# Shaping an antibody Fv against a YCII-related protein

The target is a YCII-related domain-containing protein from Solirubrobacterales. Its site centres on a helical stretch and the loop that follows it.

Target sequence: MPSFLFSFRAPRDYAPTADTRADWNGFFQGLSPHLEDIGNPIFSRQSVGETGGATVLGGYTLINAGSLEEARELAAGCPLVTRGGGVEIGEITPLSEMPGATRAGSQTTTA

Starting antibody Fv: VH: QVQLVQSGAEVKKPGSSVKVSCKASGYTFSNNVLHWVRQAPGQGLEWIGYIFPFFDATEYNQKFKDKATITADESTNTAYMELSSLRSEDTAVYYCARKHRGPFYWGQGTLVTVSS VL: DIQMTQSPSTLSASVGDRVTITCSASSSVFAVHWYQQKPGKAPKLLIYTTDKLASGVPARFSGSGSGTEFTLTISSLQPDDFATYYCHQDYNFRLTFGQGTKVEVK

Here is the predicted structure of the unmutated complex.
Amino acid sequence: MPSFLFSFRAPRDYAPTADTRADWNGFFQGLSPHLEDIGNPIFSRQSVGETGGATVLGGYTLINAGSLEEARELAAGCPLVTRGGGVEIGEITPLSEMPGATRAGSQTTTA
Amino acid sequence: QVQLVQSGAEVKKPGSSVKVSCKASGYTFSNNVLHWVRQAPGQGLEWIGYIFPFFDATEYNQKFKDKATITADESTNTAYMELSSLRSEDTAVYYCARKHRGPFYWGQGTLVTVSS
Amino acid sequence: DIQMTQSPSTLSASVGDRVTITCSASSSVFAVHWYQQKPGKAPKLLIYTTDKLASGVPARFSGSGSGTEFTLTISSLQPDDFATYYCHQDYNFRLTFGQGTKVEVK
Repeated sequence: MPSFLFSFRAPRDYAPTADTRADWNGFFQGLSPHLEDIGNPIFSRQSVGETGGATVLGGYTLINAGSLEEARELAAGCPLVTRGGGVEIGEITPLSEMPGATRAGSQTTTA
Repeated sequence: QVQLVQSGAEVKKPGSSVKVSCKASGYTFSNNVLHWVRQAPGQGLEWIGYIFPFFDATEYNQKFKDKATITADESTNTAYMELSSLRSEDTAVYYCARKHRGPFYWGQGTLVTVSS
Repeated sequence: DIQMTQSPSTLSASVGDRVTITCSASSSVFAVHWYQQKPGKAPKLLIYTTDKLASGVPARFSGSGSGTEFTLTISSLQPDDFATYYCHQDYNFRLTFGQGTKVEVK
């Protein structure tokens, strides 16, 4: 079963309220059987290199789904989508499945 | 590692109440759902309800809505379940449980015995 | 709530038998989880997310299924496997359990 990163992108002026907490709870209820790691909110951040844009890193969640399209459908309920933010979705590639990967656990470097 | 440690066995009289605790370690308590489940002698597993501490959210199985009250203390990473108006059919082993990275982890169980 | 129904409720088997237990959901679920329980003990996780073997669980246990129908299989029953087995699902943070399947000596 593939794993996906939901990277939550918050607007810079985003602030939690009672209404947003209720919306987030509802979002995670809809994700519940898919949850690999419910993750954490992120309030303190720094950048190195180009990470620019109108939104900031606001948190993350890891899920299991059958496809990227299913993951996208699950993310559509995220409260940030209607509040000037969104969800950046990445399909996670295990290191053992990377192109040319055969070296998990026993990396040998040519000198 | 996720670890859930529950309070000890209780013997109670009908009509009284009991509060069972579940102390969590090895994970962030507030951003994880914690469930309560029971098993009466010779019976199957029954879900009682959950608490999601960060959202201050609880939901209950309809059967236990007027019997159980689930709370949490984030400062001690401890969840509680209070059972009120105890009756003999409330005799059971009570478990706390939570999902972490796929698997569910369970506490050791707390036997609550209700007898005259 | 999504109802989970296990079949059979009781199963008589001998060591070496292939044992199959089913769990049916009243509506489609993403995954189920399987537990083994012996008298006086807490449930022990066997299979999580339908087909993933829990740490320390023997390879003779396997799970499969999708939608509304799920199966736990023990490929060659061992003496340690006489126990009661439960499935459950966790949609919307609400857990519902099958009623259990007792696997007992023939």

The prefixes H: and L: mark the binder's heavy and light chains, and residues without a prefix belong to the target. Numbering runs sequentially along each chain and follows no antibody scheme. The helical stretch presents Arg21, Trp24, Asn25, Phe28, Gln29 and Ser32 to His34, the loop continues from Leu35, and Met1, Asn64 and Ala65 lie alongside.

Nothing here is measured in a laboratory: structures and outcomes alike are a model's predictions. Each step alters the parent sequence, meaning the best design so far, and is judged against it.

## Heavy-chain loops along the helix and beyond

Would H:Tyr50→Thr + H:Gly102→Phe help or hurt the interaction with the target? Neither, really, in the prediction, so the parent sequence stays.

In CDR-H2, H:Tyr50 hydrogen-bonds to Gln29, whereas the shorter threonine makes no lasting contact. In CDR-H3, H:Gly102 only grazes Glu36, and phenylalanine packs against it. The light chain's contacts around Gln29 and Ser32 also shift. A loss and a gain may cancel, or both substitutions may matter little.

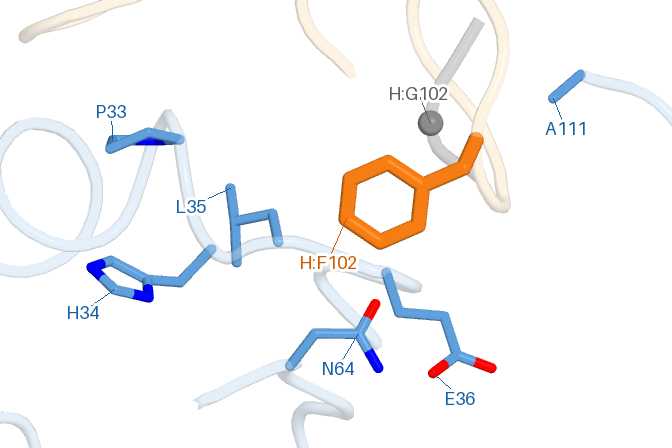
H:Gly102→Phe, with the old residue in gray, the new side chain in orange and target residues, including Pro33, His34, Leu35 and Glu36, in blue. Each close-up shows one of several predicted models, with close polar atoms joined by dashes; a bond that most other predictions lack is treated as absent in the text.

What is the net effect on binding when the parent sequence takes H:Phe54→Ile? A predicted net gain, and the substitution is carried forward.

H:Phe54, in CDR-H2, hydrogen-bonds to Arg21 through its backbone, while isoleucine instead rests against Pro41. Elsewhere, H:Tyr50 gains a hydrogen bond to Asn25, H:Ala57 packs against that same residue, and the L:Asn92 backbone bonds to Gln29. The smaller, branched side chain may let the loop settle differently along the helix.

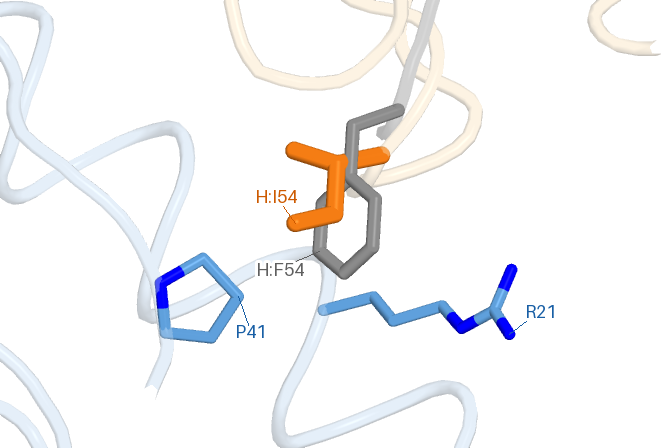
H:Phe54→Ile beside the target's Arg21 and Pro41.

What binding outcome is expected of H:Tyr27→Ile + H:Asp56→Trp? Likely comparable to the parent sequence, which is retained.

Neither tyrosine nor isoleucine at H:27, in CDR-H1, keeps contact with the target. H:Asp56, in CDR-H2, brushes Arg21, and tryptophan lies against it. Aromatic rings often pair well with arginine, but the added contact brings no evident benefit in this pair.

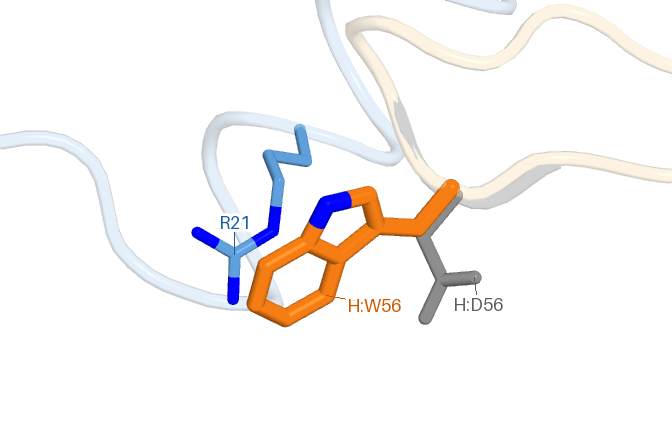
H:Asp56→Trp beside the target's Arg21.

Is the interaction likely to be reinforced by H:Phe55→Tyr? No, it is predicted to be left as is, and phenylalanine stays.

At this CDR-H2 position, either ring packs against Arg21, Trp24, Asn25 and Phe28. The added hydroxyl finds no hydrogen-bond partner on the target, which suggests that the shared aromatic ring does the work on this face of the helix.

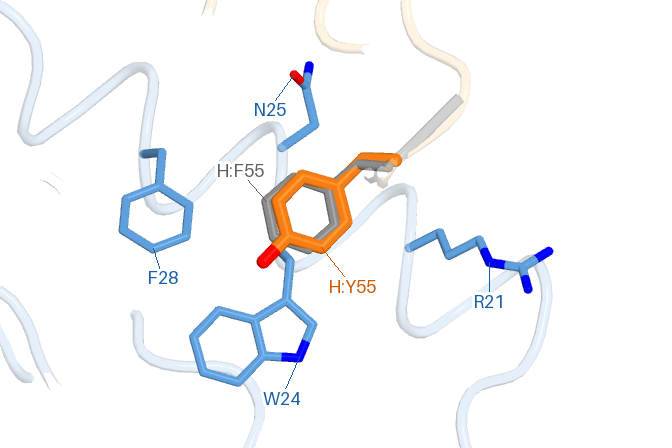
H:Phe55→Tyr with the target's Arg21, Trp24, Asn25 and Phe28.

## Around Ser32 and the edge of CDR-H2

Would H:Asn32→Ser + L:Asp90→Glu help or hurt the interaction? Help, according to the model, and the pair enters the parent sequence.

H:Asn32, in CDR-H1, has only a glancing contact with Ile38, which serine gives up. In CDR-L3, L:Asp90 bonds to Ser32 through its backbone and packs against Pro33. Glutamate, longer by one methylene, bonds to Ser32 with its side chain and packs against both residues. H:Lys99 also gains a bond to the Leu35 backbone, while the bonds from H:Tyr50 to Asn25 and L:Asn92 to Gln29 disappear, along with the packing of L:Tyr91 against Pro33. Glutamate's reach is a plausible cause, although this step cannot separate the two substitutions.

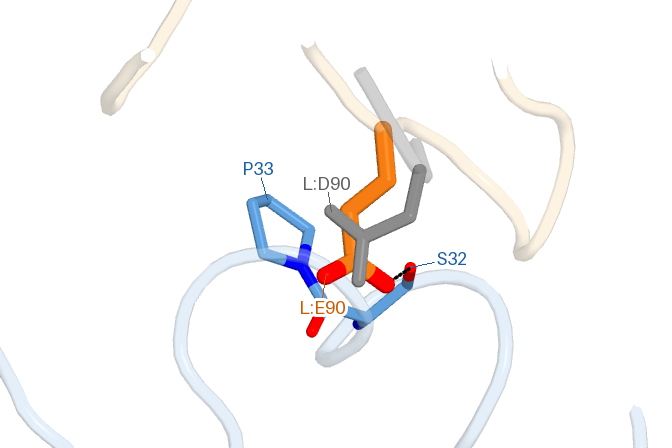
L:Asp90→Glu beside the target's Ser32 and Pro33.

What is the net effect on binding of H:Ile54→Phe + L:Ala31→Val? No net effect is predicted, so neither is kept.

In the current parent sequence, H:Ile54 makes the backbone bond to Arg21, and it is phenylalanine that meets Pro41. This reverses the earlier arrangement, so the Pro41 contact does not explain isoleucine's earlier advantage. In CDR-L1, valine just reaches Pro33, where alanine has no regular contact. L:Glu90 trades its side-chain bond to Ser32 for a backbone bond, amid other light-chain shifts.

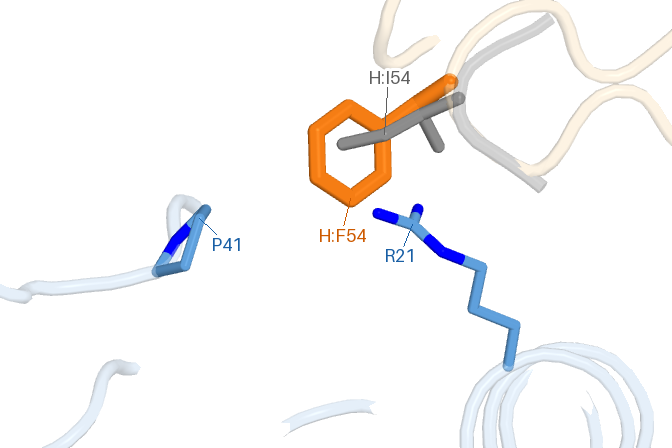
H:Ile54→Phe beside the target's Arg21 and Pro41.

How is H:Ile54→Phe + L:Glu90→Asp expected to bind relative to the parent sequence? Predicted binding is impaired, and the pair is dropped.

Phenylalanine again exchanges the Arg21 bond for packing against Pro41. Aspartate holds Ser32 only through its backbone and loses glutamate's packing against Ser32 and Pro33. L:Tyr91 regains Pro33, but H:Lys99 loses its bond to Leu35. Since the previous step tolerates the same heavy-chain substitution, the shortened L:90 side chain is the likelier cause, though the valine in that step clouds the comparison.

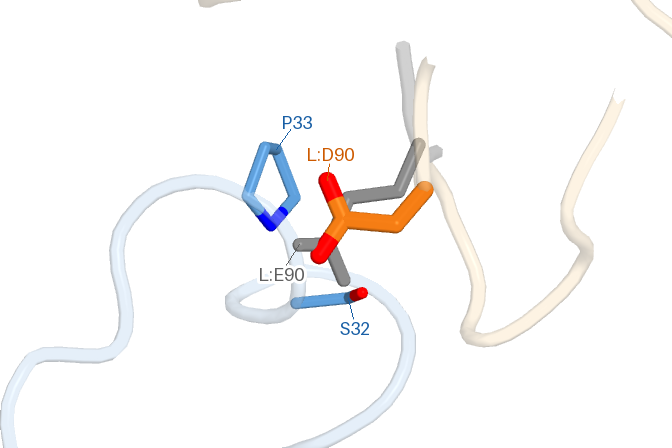
L:Glu90→Asp beside the target's Ser32 and Pro33.

## The helix face and its flanking patches

Is the interaction likely to be reinforced by L:Phe93→Met? No, the model expects it to be undermined, and phenylalanine is retained.

L:Phe93, in CDR-L3, sits against Phe28, Gln29, Ser32 and Leu35, with its backbone bonded to Ser32. Methionine keeps all of this except the Leu35 contact. Farther away, H:Glu59 loses its bond to Gln29, and L:Phe30 leaves Asn64 and Ala65. A flexible chain probably fills this partly hydrophobic patch less well than a broad, rigid ring.

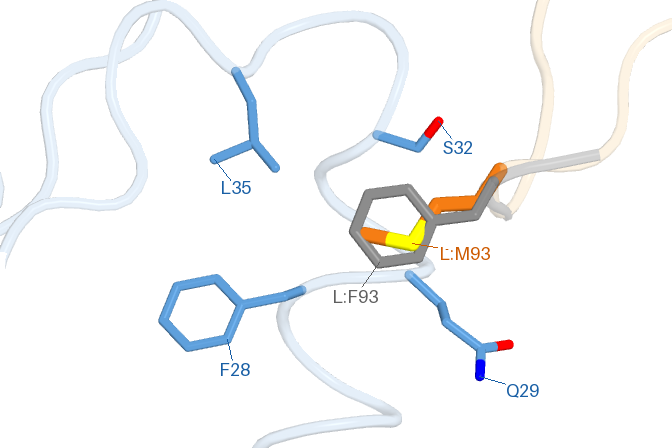
L:Phe93→Met with the target's Phe28, Gln29, Ser32 and Leu35.

Would H:Phe55→Trp + L:Phe93→His help or hurt the interaction? Hurt, and by a large predicted margin, so the parent sequence stands.

Before the change, H:Phe55 covers Trp24, Asn25 and Phe28, and L:Phe93 covers the adjoining patch from Phe28 to Leu35. The variant cannot be placed reliably on the target, so its contacts are unknown. Tryptophan may be too bulky where phenylalanine and tyrosine fit, and histidine may be too polar beside Phe28 and Leu35. Either or both could be responsible.

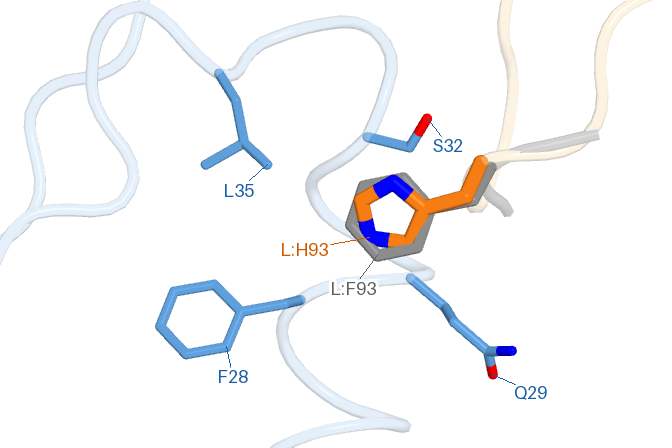
L:Phe93→His laid onto the parent sequence's pose, with the target's Phe28, Gln29, Ser32 and Leu35.

What is the net effect on binding of H:Arg101→Lys? The computed result is no net effect, and arginine stays.

At this CDR-H3 position, both residues form a salt bridge with Asp37 and a backbone-to-backbone hydrogen bond with Glu36. Lysine preserves the positive charge, and the backbone bond needs no particular side chain, which probably explains the tie.

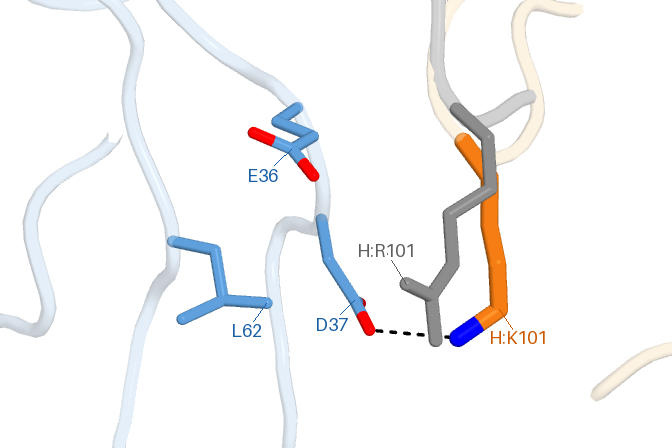
H:Arg101→Lys with the target's Glu36, Asp37 and Leu62.

What binding outcome is expected of H:Phe55→Gln + L:Phe30→His? Binding is predicted to be severely impaired, and neither substitution is kept.

In the parent sequence, L:Phe30 of CDR-L1 nestles among Met1, Pro33, His34, Asn64 and Ala65, while H:Phe55 lies on Trp24, Asn25 and Phe28. With both made more polar, the model finds no trustworthy arrangement of the complex. Lost hydrophobic packing is a reasonable inference, but each position's share is unknown.

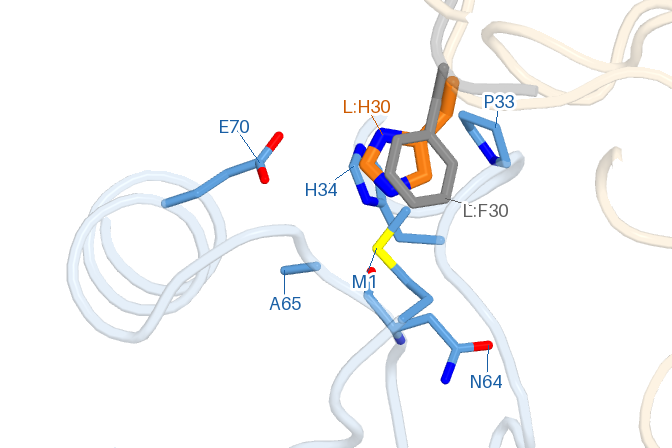
L:Phe30→His laid onto the parent sequence's pose, with the target's Met1, Pro33, His34, Asn64, Ala65 and Glu70.

Is the interaction likely to be reinforced by L:Phe30→Glu + L:Lys52→Leu? No, it is predicted to be greatly undermined, and the parent sequence is unchanged.

The ring at L:30 is again removed from the patch around Pro33 and His34, whereas L:Lys52, in CDR-L2, merely skims Asn64. The variant's placement is too uncertain to give new contacts. Burying a carboxylate is costly, perhaps more so near Glu70, so suspicion falls on L:30, although that substitution is not tested alone.

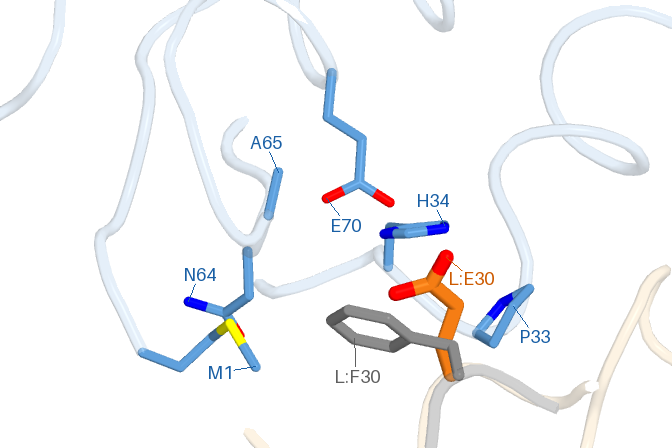
L:Phe30→Glu laid onto the parent sequence's pose, with the target's Met1, Pro33, His34, Asn64, Ala65 and Glu70.

## The acidic loop and the rim near Pro33

Would H:Ile54→Tyr + H:Arg101→Leu help or hurt the interaction? Help, by prediction, and both join the parent sequence.

Tyrosine keeps the backbone bond from H:54 to Arg21. Leucine keeps the backbone bond with Glu36 and replaces the salt bridge to Asp37 with packing. H:Asn31 gains contact with Ile38 and a hydrogen bond to Asn40, while L:Glu90 loses its packing against Pro33. The salt bridge thus appears dispensable, perhaps because pairing charges barely repays the cost of stripping their water. Neither substitution can be credited alone.

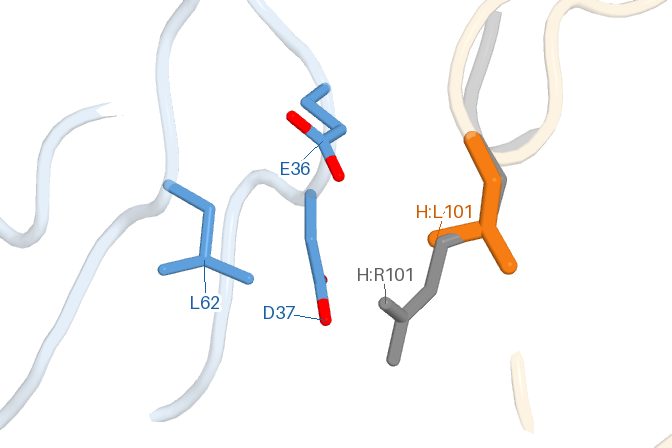
H:Arg101→Leu with the target's Glu36, Asp37 and Leu62.

What is the net effect on binding of H:Phe104→Trp + L:Tyr91→Lys? A net loss in modelled binding, so the pair is set aside.

Neither ring at H:104, in CDR-H3, makes lasting contact with the target. In CDR-L3, L:Tyr91 grazes Ser32, and lysine grazes Pro33 instead. H:Lys99 stops packing against Leu35, and L:Glu90 shifts its packing from Ser32 to Pro33 while gaining a backbone bond to Ser32. With so little direct contact, the effect is probably indirect.

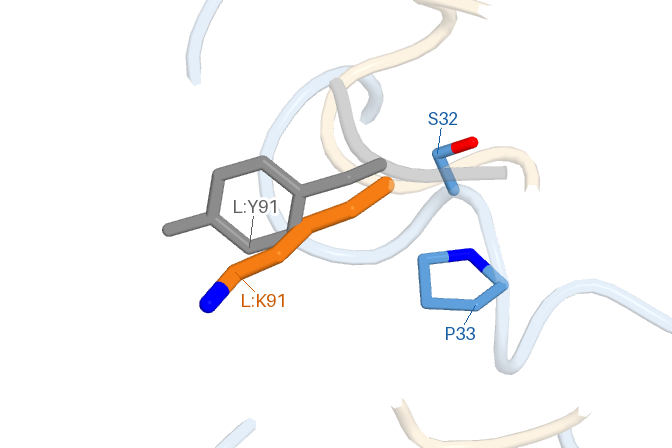
L:Tyr91→Lys in the paired variant, beside the target's Ser32 and Pro33.

What binding outcome is expected of L:Tyr91→Lys alone? Likely impaired relative to the parent sequence, the model predicts, so tyrosine stays.

Tyrosine lightly touches Ser32, and lysine lightly touches Ser32 and Pro33. H:Lys99 again loses its packing against Leu35, and L:Phe30 loses Asn64 and Ala65, although H:Phe52 gains Phe28 and L:Glu90 gains contacts with Ser32 and Pro33. Lysine is therefore enough to cause a loss without the tryptophan. Its own contacts do not explain why, but tyrosine may help support the surrounding loops.

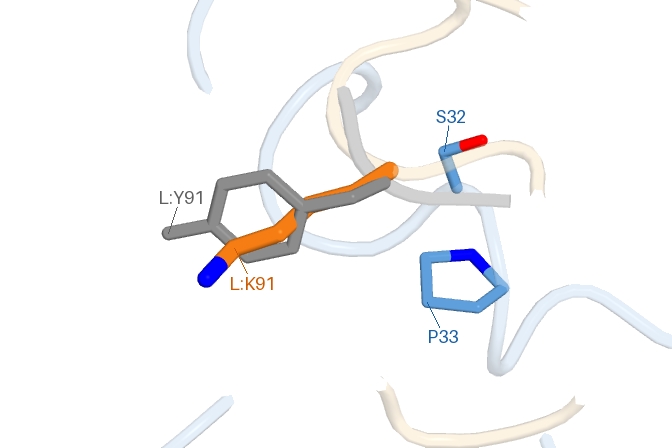
L:Tyr91→Lys beside the target's Ser32 and Pro33.

## The interface as a whole

The best design carries H:Asn32→Ser + H:Phe54→Tyr + H:Arg101→Leu + L:Asp90→Glu. It is predicted to be far better than the start, and its interface is modelled with confidence.

Final sequence: VH: QVQLVQSGAEVKKPGSSVKVSCKASGYTFSNSVLHWVRQAPGQGLEWIGYIFPYFDATEYNQKFKDKATITADESTNTAYMELSSLRSEDTAVYYCARKHLGPFYWGQGTLVTVSS VL: DIQMTQSPSTLSASVGDRVTITCSASSSVFAVHWYQQKPGKAPKLLIYTTDKLASGVPARFSGSGSGTEFTLTISSLQPDDFATYYCHQEYNFRLTFGQGTKVEVK

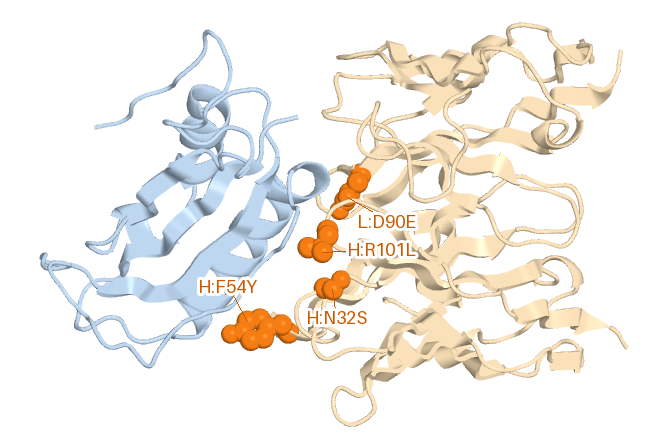
The whole final complex, with the target in pale blue, the binder in pale orange and the side chains that differ from the start as orange spheres.

The predictions favor a binder built on aromatic packing: H:Phe55 against Trp24 and Phe28, L:Phe93 against Phe28 and Leu35, and L:Phe30 among Met1, Pro33 and His34. Tyrosine serves about as well at H:55. Only L:93 shows a preference for phenylalanine in a single substitution, so the case for the other rings rests on paired changes.

Around these rings, the favored design has a glutamate at L:90 long enough to bond to Ser32, and a backbone bond from H:101 to Glu36, where leucine can stand in for a positive charge. It also keeps H:Tyr50 and H:Glu59 on Gln29, H:Lys99 on the Ser32 and Leu35 backbone, and H:Asn31 and H:Phe52 on Ile38, though none of these is tested alone. H:54 accommodates isoleucine or tyrosine.

The predictions argue against methionine at L:93 and lysine at L:91, and most strongly against combinations that replace the central phenylalanines with polar, charged or much bulkier side chains.